Engineer: The target is limonene-1,2-epoxide hydrolase: MSNSDVITAFCEAWAERDLDKIMDFFTDDAVYHNIPVDPASVGKEEIRAVIESFTAAPQSIEFKVHHQAESSDGVVMNERTDVFRIGDGAIQLRVMGTFELTDGKISAWRDYFDMQQYMNQLPQQGQSS

The starting nanobody, numbered sequentially, is: QVQLQESGGGLVQAGGSLRLSCAASGSTSGTLITGWYRQAPGKQRELLASINFMGFTYYADSVKDRFTISRDNAKNTVYLQINSLKPEDTAVYYCNSKIYDDDGKLRDYWGQGTQVTVSS

In silico complex, binder last:
């Protein structure tokens, strides 16, 4: 299974919202970083906590991969739209992802996105109620 | 039904620190975003920081160097670490969560607030 095939399967696994299945894609010491948001998550315990929050709230999740490429040294990069359907709404995030793999498991995952694009989809930030 | 309870406030000298807690109980699986607000006497309530279901954070410019928001999913608790406190930080601090309930409607939940008083 190529590194590219592993990442395709990883993106597809999110539709099942099975936390244990998603976590099986990572090495024990993996680093997951949503680049606009510090700090990174290091190791399966920290990554699991973050992934659990992604999978708990939405009724459906789809990582729509538009383009994917693999470098000569095995780094996988993709352009995708991550869709999270929550209640009657949806949050759609345009993402460029970079994945480093070790022995067929993700050892580093970095997502690059426009934070303002995401923020504009939330209920009014900064509004007093 | 969701209930939010703030804790961790109190009297602190200028330069000190506190960690505020927002503990949630009830059906919280649909939580979209949790925010910390404060309201000083005679002032409007202001958003200080928020954290969403993806772990993405926001900070108001006035506090971004001194305050840190974080979440512990196992305890259903969102924290606000407030450092280098100044007398002007004196206020009642509130948490709010926006949660999609079981029928898909987005609802606001507010805690009762916790007082932070910073003496000079």

Analyst: All structures and binding outcomes here are predicted, not measured.

Engineer: Binder Lys98, in CDR3, rests against target Pro123. Is Lys98→Trp likely to harm binding?

Analyst: No, it is predicted to help, and becomes the baseline. Tryptophan keeps that contact, probably offering the proline ring a broader surface. Binder Gly104 also gains a backbone hydrogen bond with target Asp88.

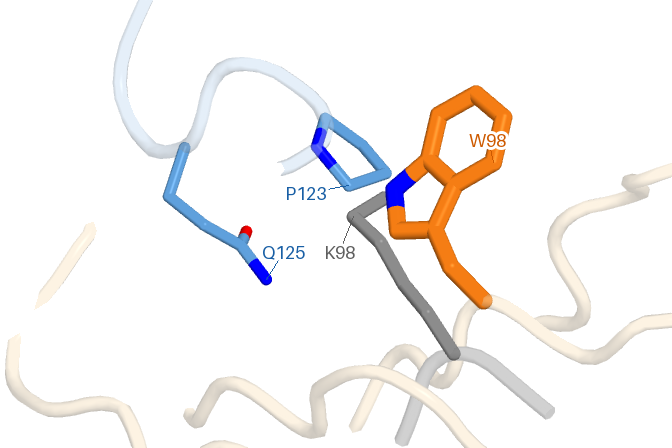
Lys98→Trp, old side chain gray and new orange, with target Pro123 and Gln125 in blue. Throughout, dashed lines are the polar contacts of just the one model drawn; the text counts only contacts that most of the models share.

Engineer: Binder Phe53, in CDR2, nestles among target residues including Ala57, Phe84, Ile86, Ile91 and Tyr118. Would you expect Phe53→Trp to help engagement?

Analyst: No, I expect it to hinder engagement. Tryptophan hydrogen-bonds to the target's Phe54 backbone but loses Ala57 and Tyr118. The larger ring may fit this hydrophobic patch poorly.

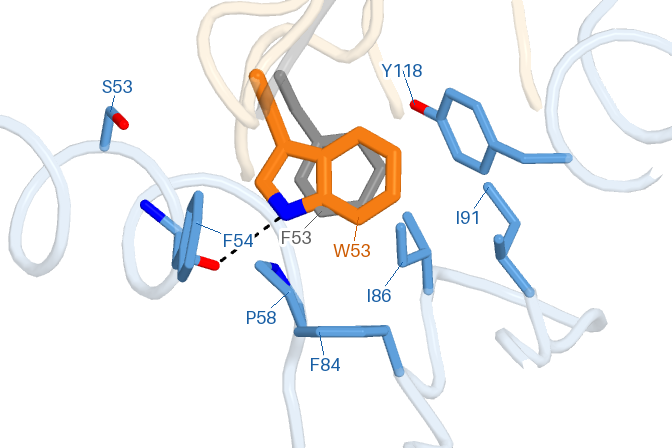
Phe53→Trp with target Phe54, Phe84, Ile86 and Tyr118.

Engineer: Binder Ser29, in CDR1, grazes target Ala56 and Ala57. My colleague thinks Ser29→Val binds more poorly. Is that true?

Analyst: No, predicted binding is stronger, so this joins the baseline. Valine only brushes Ala56, but binder Leu32 and Ile33 gain contacts with target Ile91 and Leu122, respectively. The benefit may come from repositioning the loop.

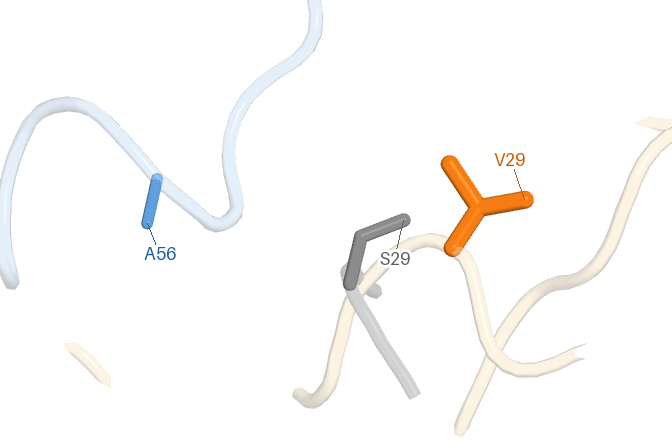
Ser29→Val with target Ala56.

Engineer: Binder Leu32, in CDR1, touches target Ile86, Ile91, Leu122 and Pro123. Can I order Leu32→Ile without worrying about losing binding?

Analyst: No, predicted binding drops. Isoleucine keeps only Ile86 and Pro123, suggesting that branching nearer the backbone prevents it from spanning this nonpolar surface.

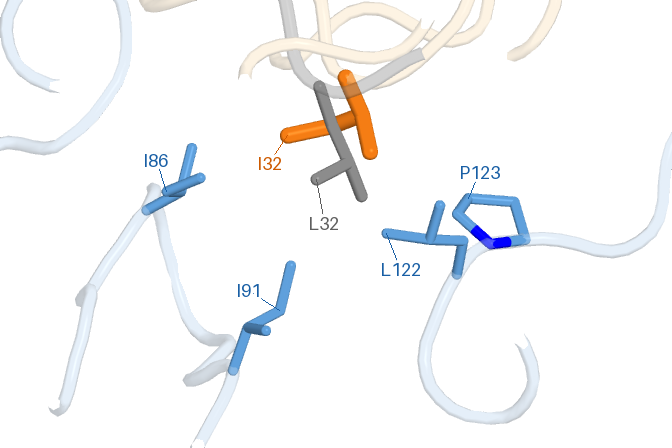
Leu32→Ile with target Ile86, Ile91, Leu122 and Pro123.

Engineer: Neighboring binder Ile33 lies along target Leu122, Pro123 and Gln124. Does Ile33→Val weaken or strengthen the grip?

Analyst: It greatly weakens the modelled grip. Valine touches target Pro123 and Gln125, losing the other two. The missing carbon may matter for packing, though the contacts hardly explain so large a drop.

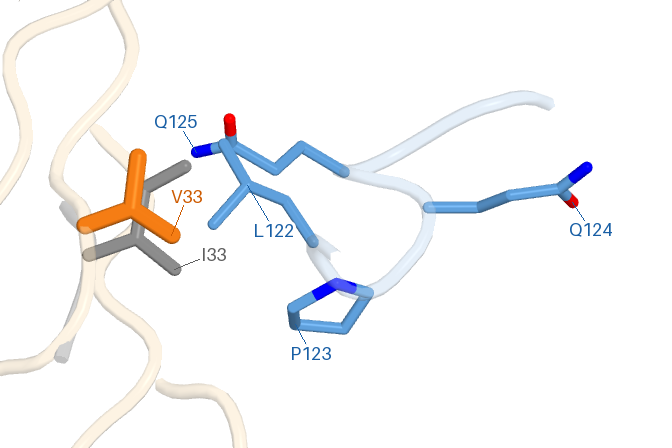
Ile33→Val with target Leu122 through Gln125.

Engineer: Is Ile33→Leu, against that same target stretch, likely to be harmful?

Analyst: Yes, it is predicted to hurt. Leucine contacts only target Gln125, and binder Phe53 loses its backbone hydrogen bond to target Ser53. Size is unchanged, so isoleucine's shape seems important.

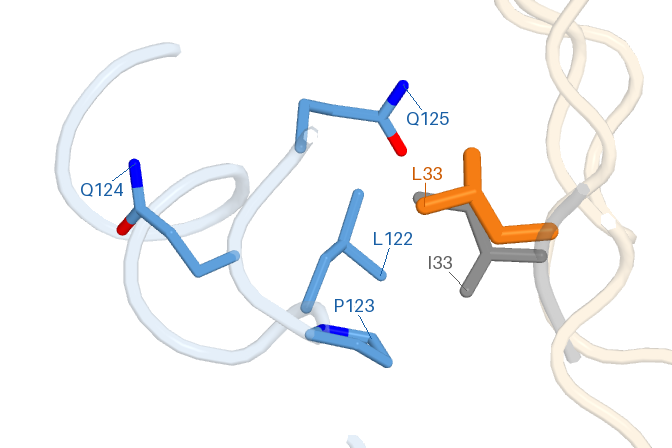
Ile33→Leu with target Leu122 through Gln125.

Engineer: In CDR2, binder Asn52 hydrogen-bonds to target Tyr118, while binder Phe56 contacts target Asn34, Val37, Phe113, Met115 and Tyr118. Would you expect Asn52→Asp + Phe56→Trp to help?

Analyst: Yes, the pair is predicted to help and enters the baseline. Aspartate keeps the hydrogen bond, and tryptophan adds target Phe54 to the old ring's contacts. Fuller aromatic packing may contribute, but neither mutation is tested alone.

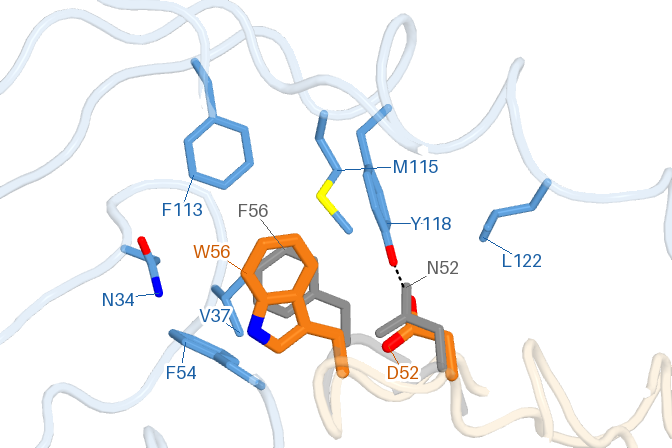
Asn52→Asp + Phe56→Trp with target Val37, Phe54, Phe113 and Tyr118.

Engineer: Binder Asn96, in CDR3, makes no lasting target contact. Does Asn96→Asp bind more poorly, as my colleague suspects?

Analyst: No, computed binding is comparable, and the baseline stands. Aspartate also lacks a stable partner, which probably explains why its charge matters little.

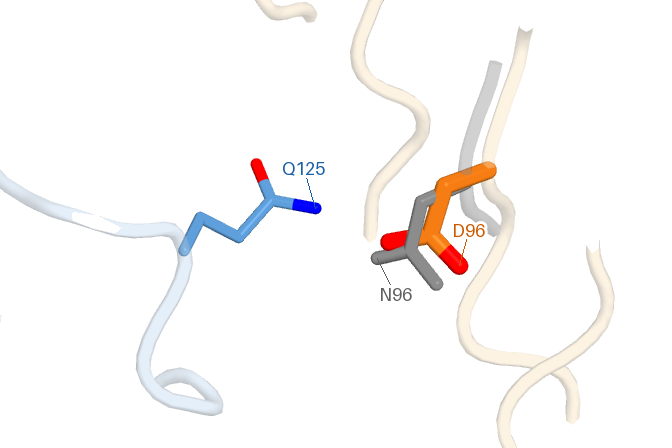
Asn96→Asp with target Gln125.

Engineer: Binder Gly104, in CDR3, bonds backbone to backbone with target Asp88. Can I order Gly104→Asn without losing binding?

Analyst: Yes, binding is expected to hold steady, though the baseline keeps glycine. Asparagine retains that bond, touches target Gly87 and hydrogen-bonds to target Gln59. The new bond may only repay the cost of displacing water.

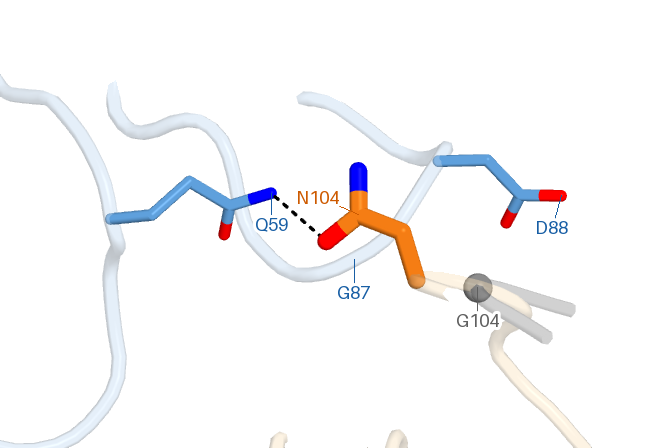
Gly104→Asn with target Gln59, Gly87 and Asp88.

Engineer: Binder Gly35, in CDR1, just reaches target Gln125. Does Gly35→Val loosen or tighten the grip?

Analyst: Neither, the predicted grip is essentially unchanged, so glycine stays. Valine sits against Gln125, but nonpolar contact with this polar residue apparently adds little.

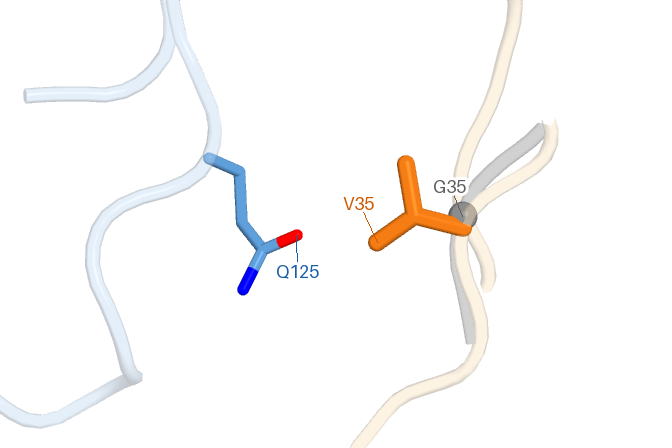
Gly35→Val with target Gln125.

Engineer: Binder Val29 now leans on target Gln59. Is Val29→Leu likely to be harmful?

Analyst: No, it is predicted to be neutral, and valine remains. Leucine makes a backbone hydrogen bond to Gln59 instead, so its extra bulk seems to go unused.

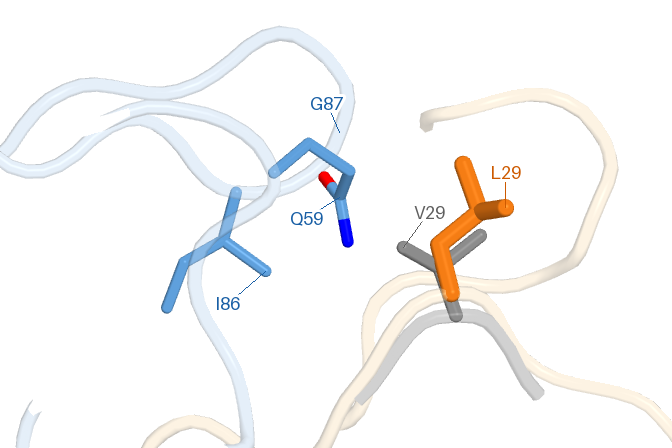
Val29→Leu with target Gln59, Ile86 and Gly87.

Engineer: With binder Val29 on target Gln59, and binder Trp56 against the target patch including Phe54, would you expect Val29→Asp + Trp56→Phe to help?

Analyst: No, I expect poorer engagement. Aspartate only skims target Ala56 and Ala57, while phenylalanine loses Phe54. The added charge, the smaller ring or both could be responsible.

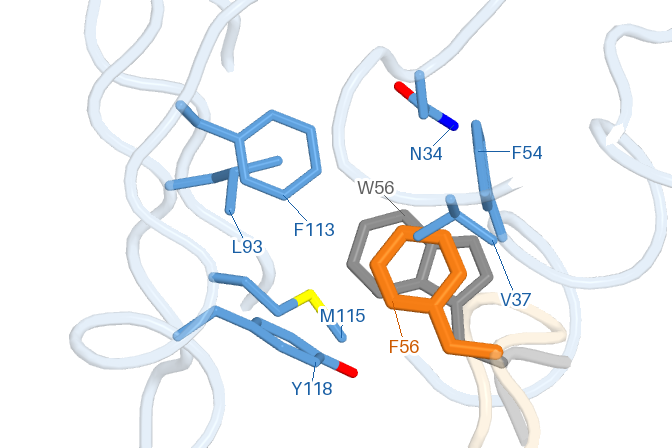
Trp56→Phe with target Val37, Phe54, Phe113 and Tyr118.

Engineer: Binder Gly55, in CDR2, scarcely meets target Ser53. My colleague thinks Gly55→Pro binds more poorly. Do you agree?

Analyst: No, modelled binding is comparable, leaving the baseline unchanged. Proline settles against Ser53, and the loop appears to tolerate its rigidity, with gains and losses elsewhere perhaps cancelling.

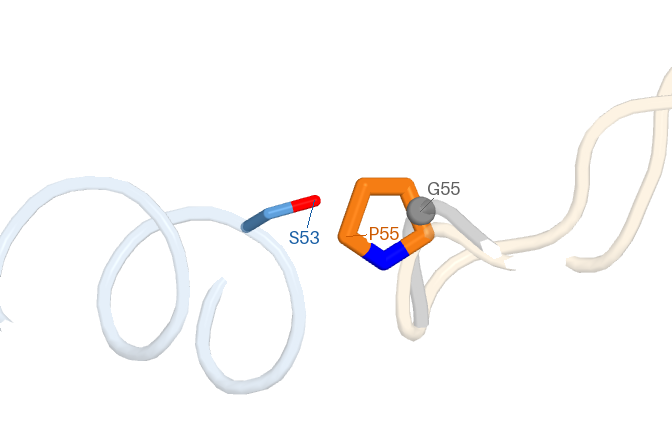
Gly55→Pro with target Ser53.

Engineer: Binder Met54, in CDR2, sits among target Phe54, Phe84 and Tyr118, with a backbone hydrogen bond to target Ser53. Can I safely order Met54→Gln?

Analyst: No, binding is predicted to fall. Glutamine hydrogen-bonds to Tyr118 but loses Phe84 and the Ser53 bond. A polar amide probably suits these aromatic surroundings less well than methionine's thioether.

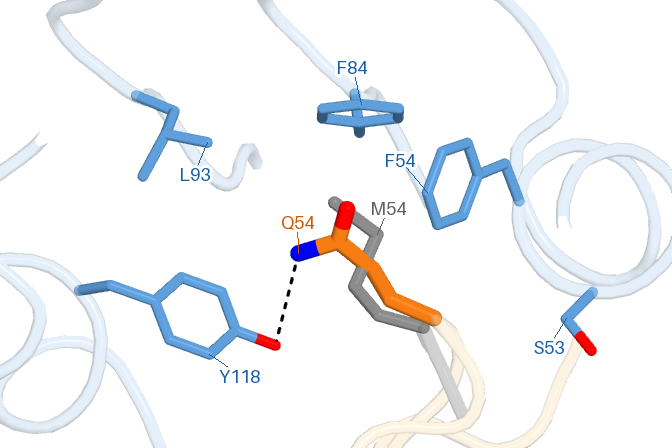
Met54→Gln with target Ser53, Phe54, Phe84 and Tyr118.

Engineer: In CDR3, binder Tyr100 covers target Ile86, Gly87 and Gly89, while binder Asp108 has no consistent partner. Does Tyr100→Gly + Asp108→Thr weaken or strengthen the grip?

Analyst: Neither, the computed grip is similar, and the pair is not kept. Both new residues only graze the target, while binder Leu106 gains a backbone hydrogen bond to target Asp88. The ring may be dispensable, or its loss compensated.

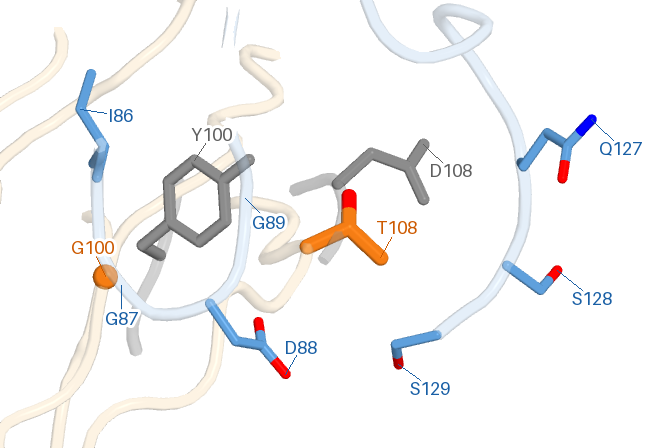
Tyr100→Gly + Asp108→Thr with target Ile86 through Gly89 and Gln127 through Ser129.

Engineer: Returning to binder Val29 on target Gln59 and binder Met54 among the target's aromatics, is Val29→Ile + Met54→Tyr likely to be harmful?

Analyst: Yes, predicted binding suffers. Both retain their partners and isoleucine adds target Gly87, but binder Phe53 loses target Ile86. Tyrosine might crowd its neighbor, although the two mutations cannot be separated.

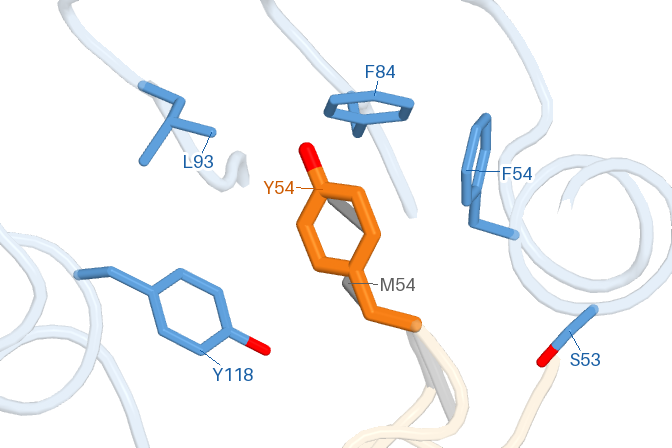
Met54→Tyr with target Ser53, Phe54, Phe84 and Tyr118.

Engineer: Which variant is best overall?

Analyst: Ser29→Val + Asn52→Asp + Phe56→Trp + Lys98→Trp, predicted to bind far better than the start, with a confidently modelled interface: QVQLQESGGGLVQAGGSLRLSCAASGSTVGTLITGWYRQAPGKQRELLASIDFMGWTYYADSVKDRFTISRDNAKNTVYLQINSLKPEDTAVYYCNSWIYDDDGKLRDYWGQGTQVTVSS

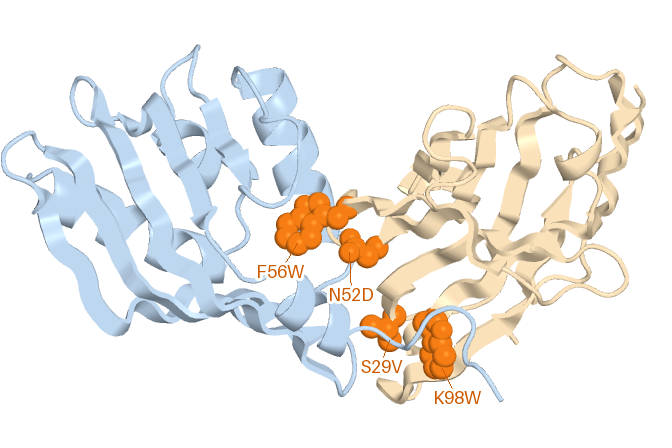
The final complex, target pale blue and binder pale orange, with mutated side chains as orange spheres.

Engineer: What does this target want from a binder?

Analyst: The predictions favor closely fitted hydrophobic side chains. In the binder's CDR2, that means phenylalanine at 53, flexible methionine at 54 and tryptophan at 56, together covering target Phe54, Phe84 and Tyr118. The tryptophan is favored alongside Asp52, which hydrogen-bonds to that tyrosine.

Around target Pro123, they favor binder Leu32, Ile33 and a broad ring at 98. Elsewhere, valine or leucine suits binder position 29. Polar links complete the modelled interface: framework Tyr37 and Arg71 hydrogen-bond to target Gln125 and Ser53, respectively, and binder Lys105 forms a salt bridge with target Asp88, though no variant tests these three.

The predictions argue against reshaping binder Leu32 or Ile33, above all shortening Ile33, and against enlarging Phe53 or putting a polar amide at 54. Extra contacts at binder positions 35, 55 and 104 bring no predicted gain.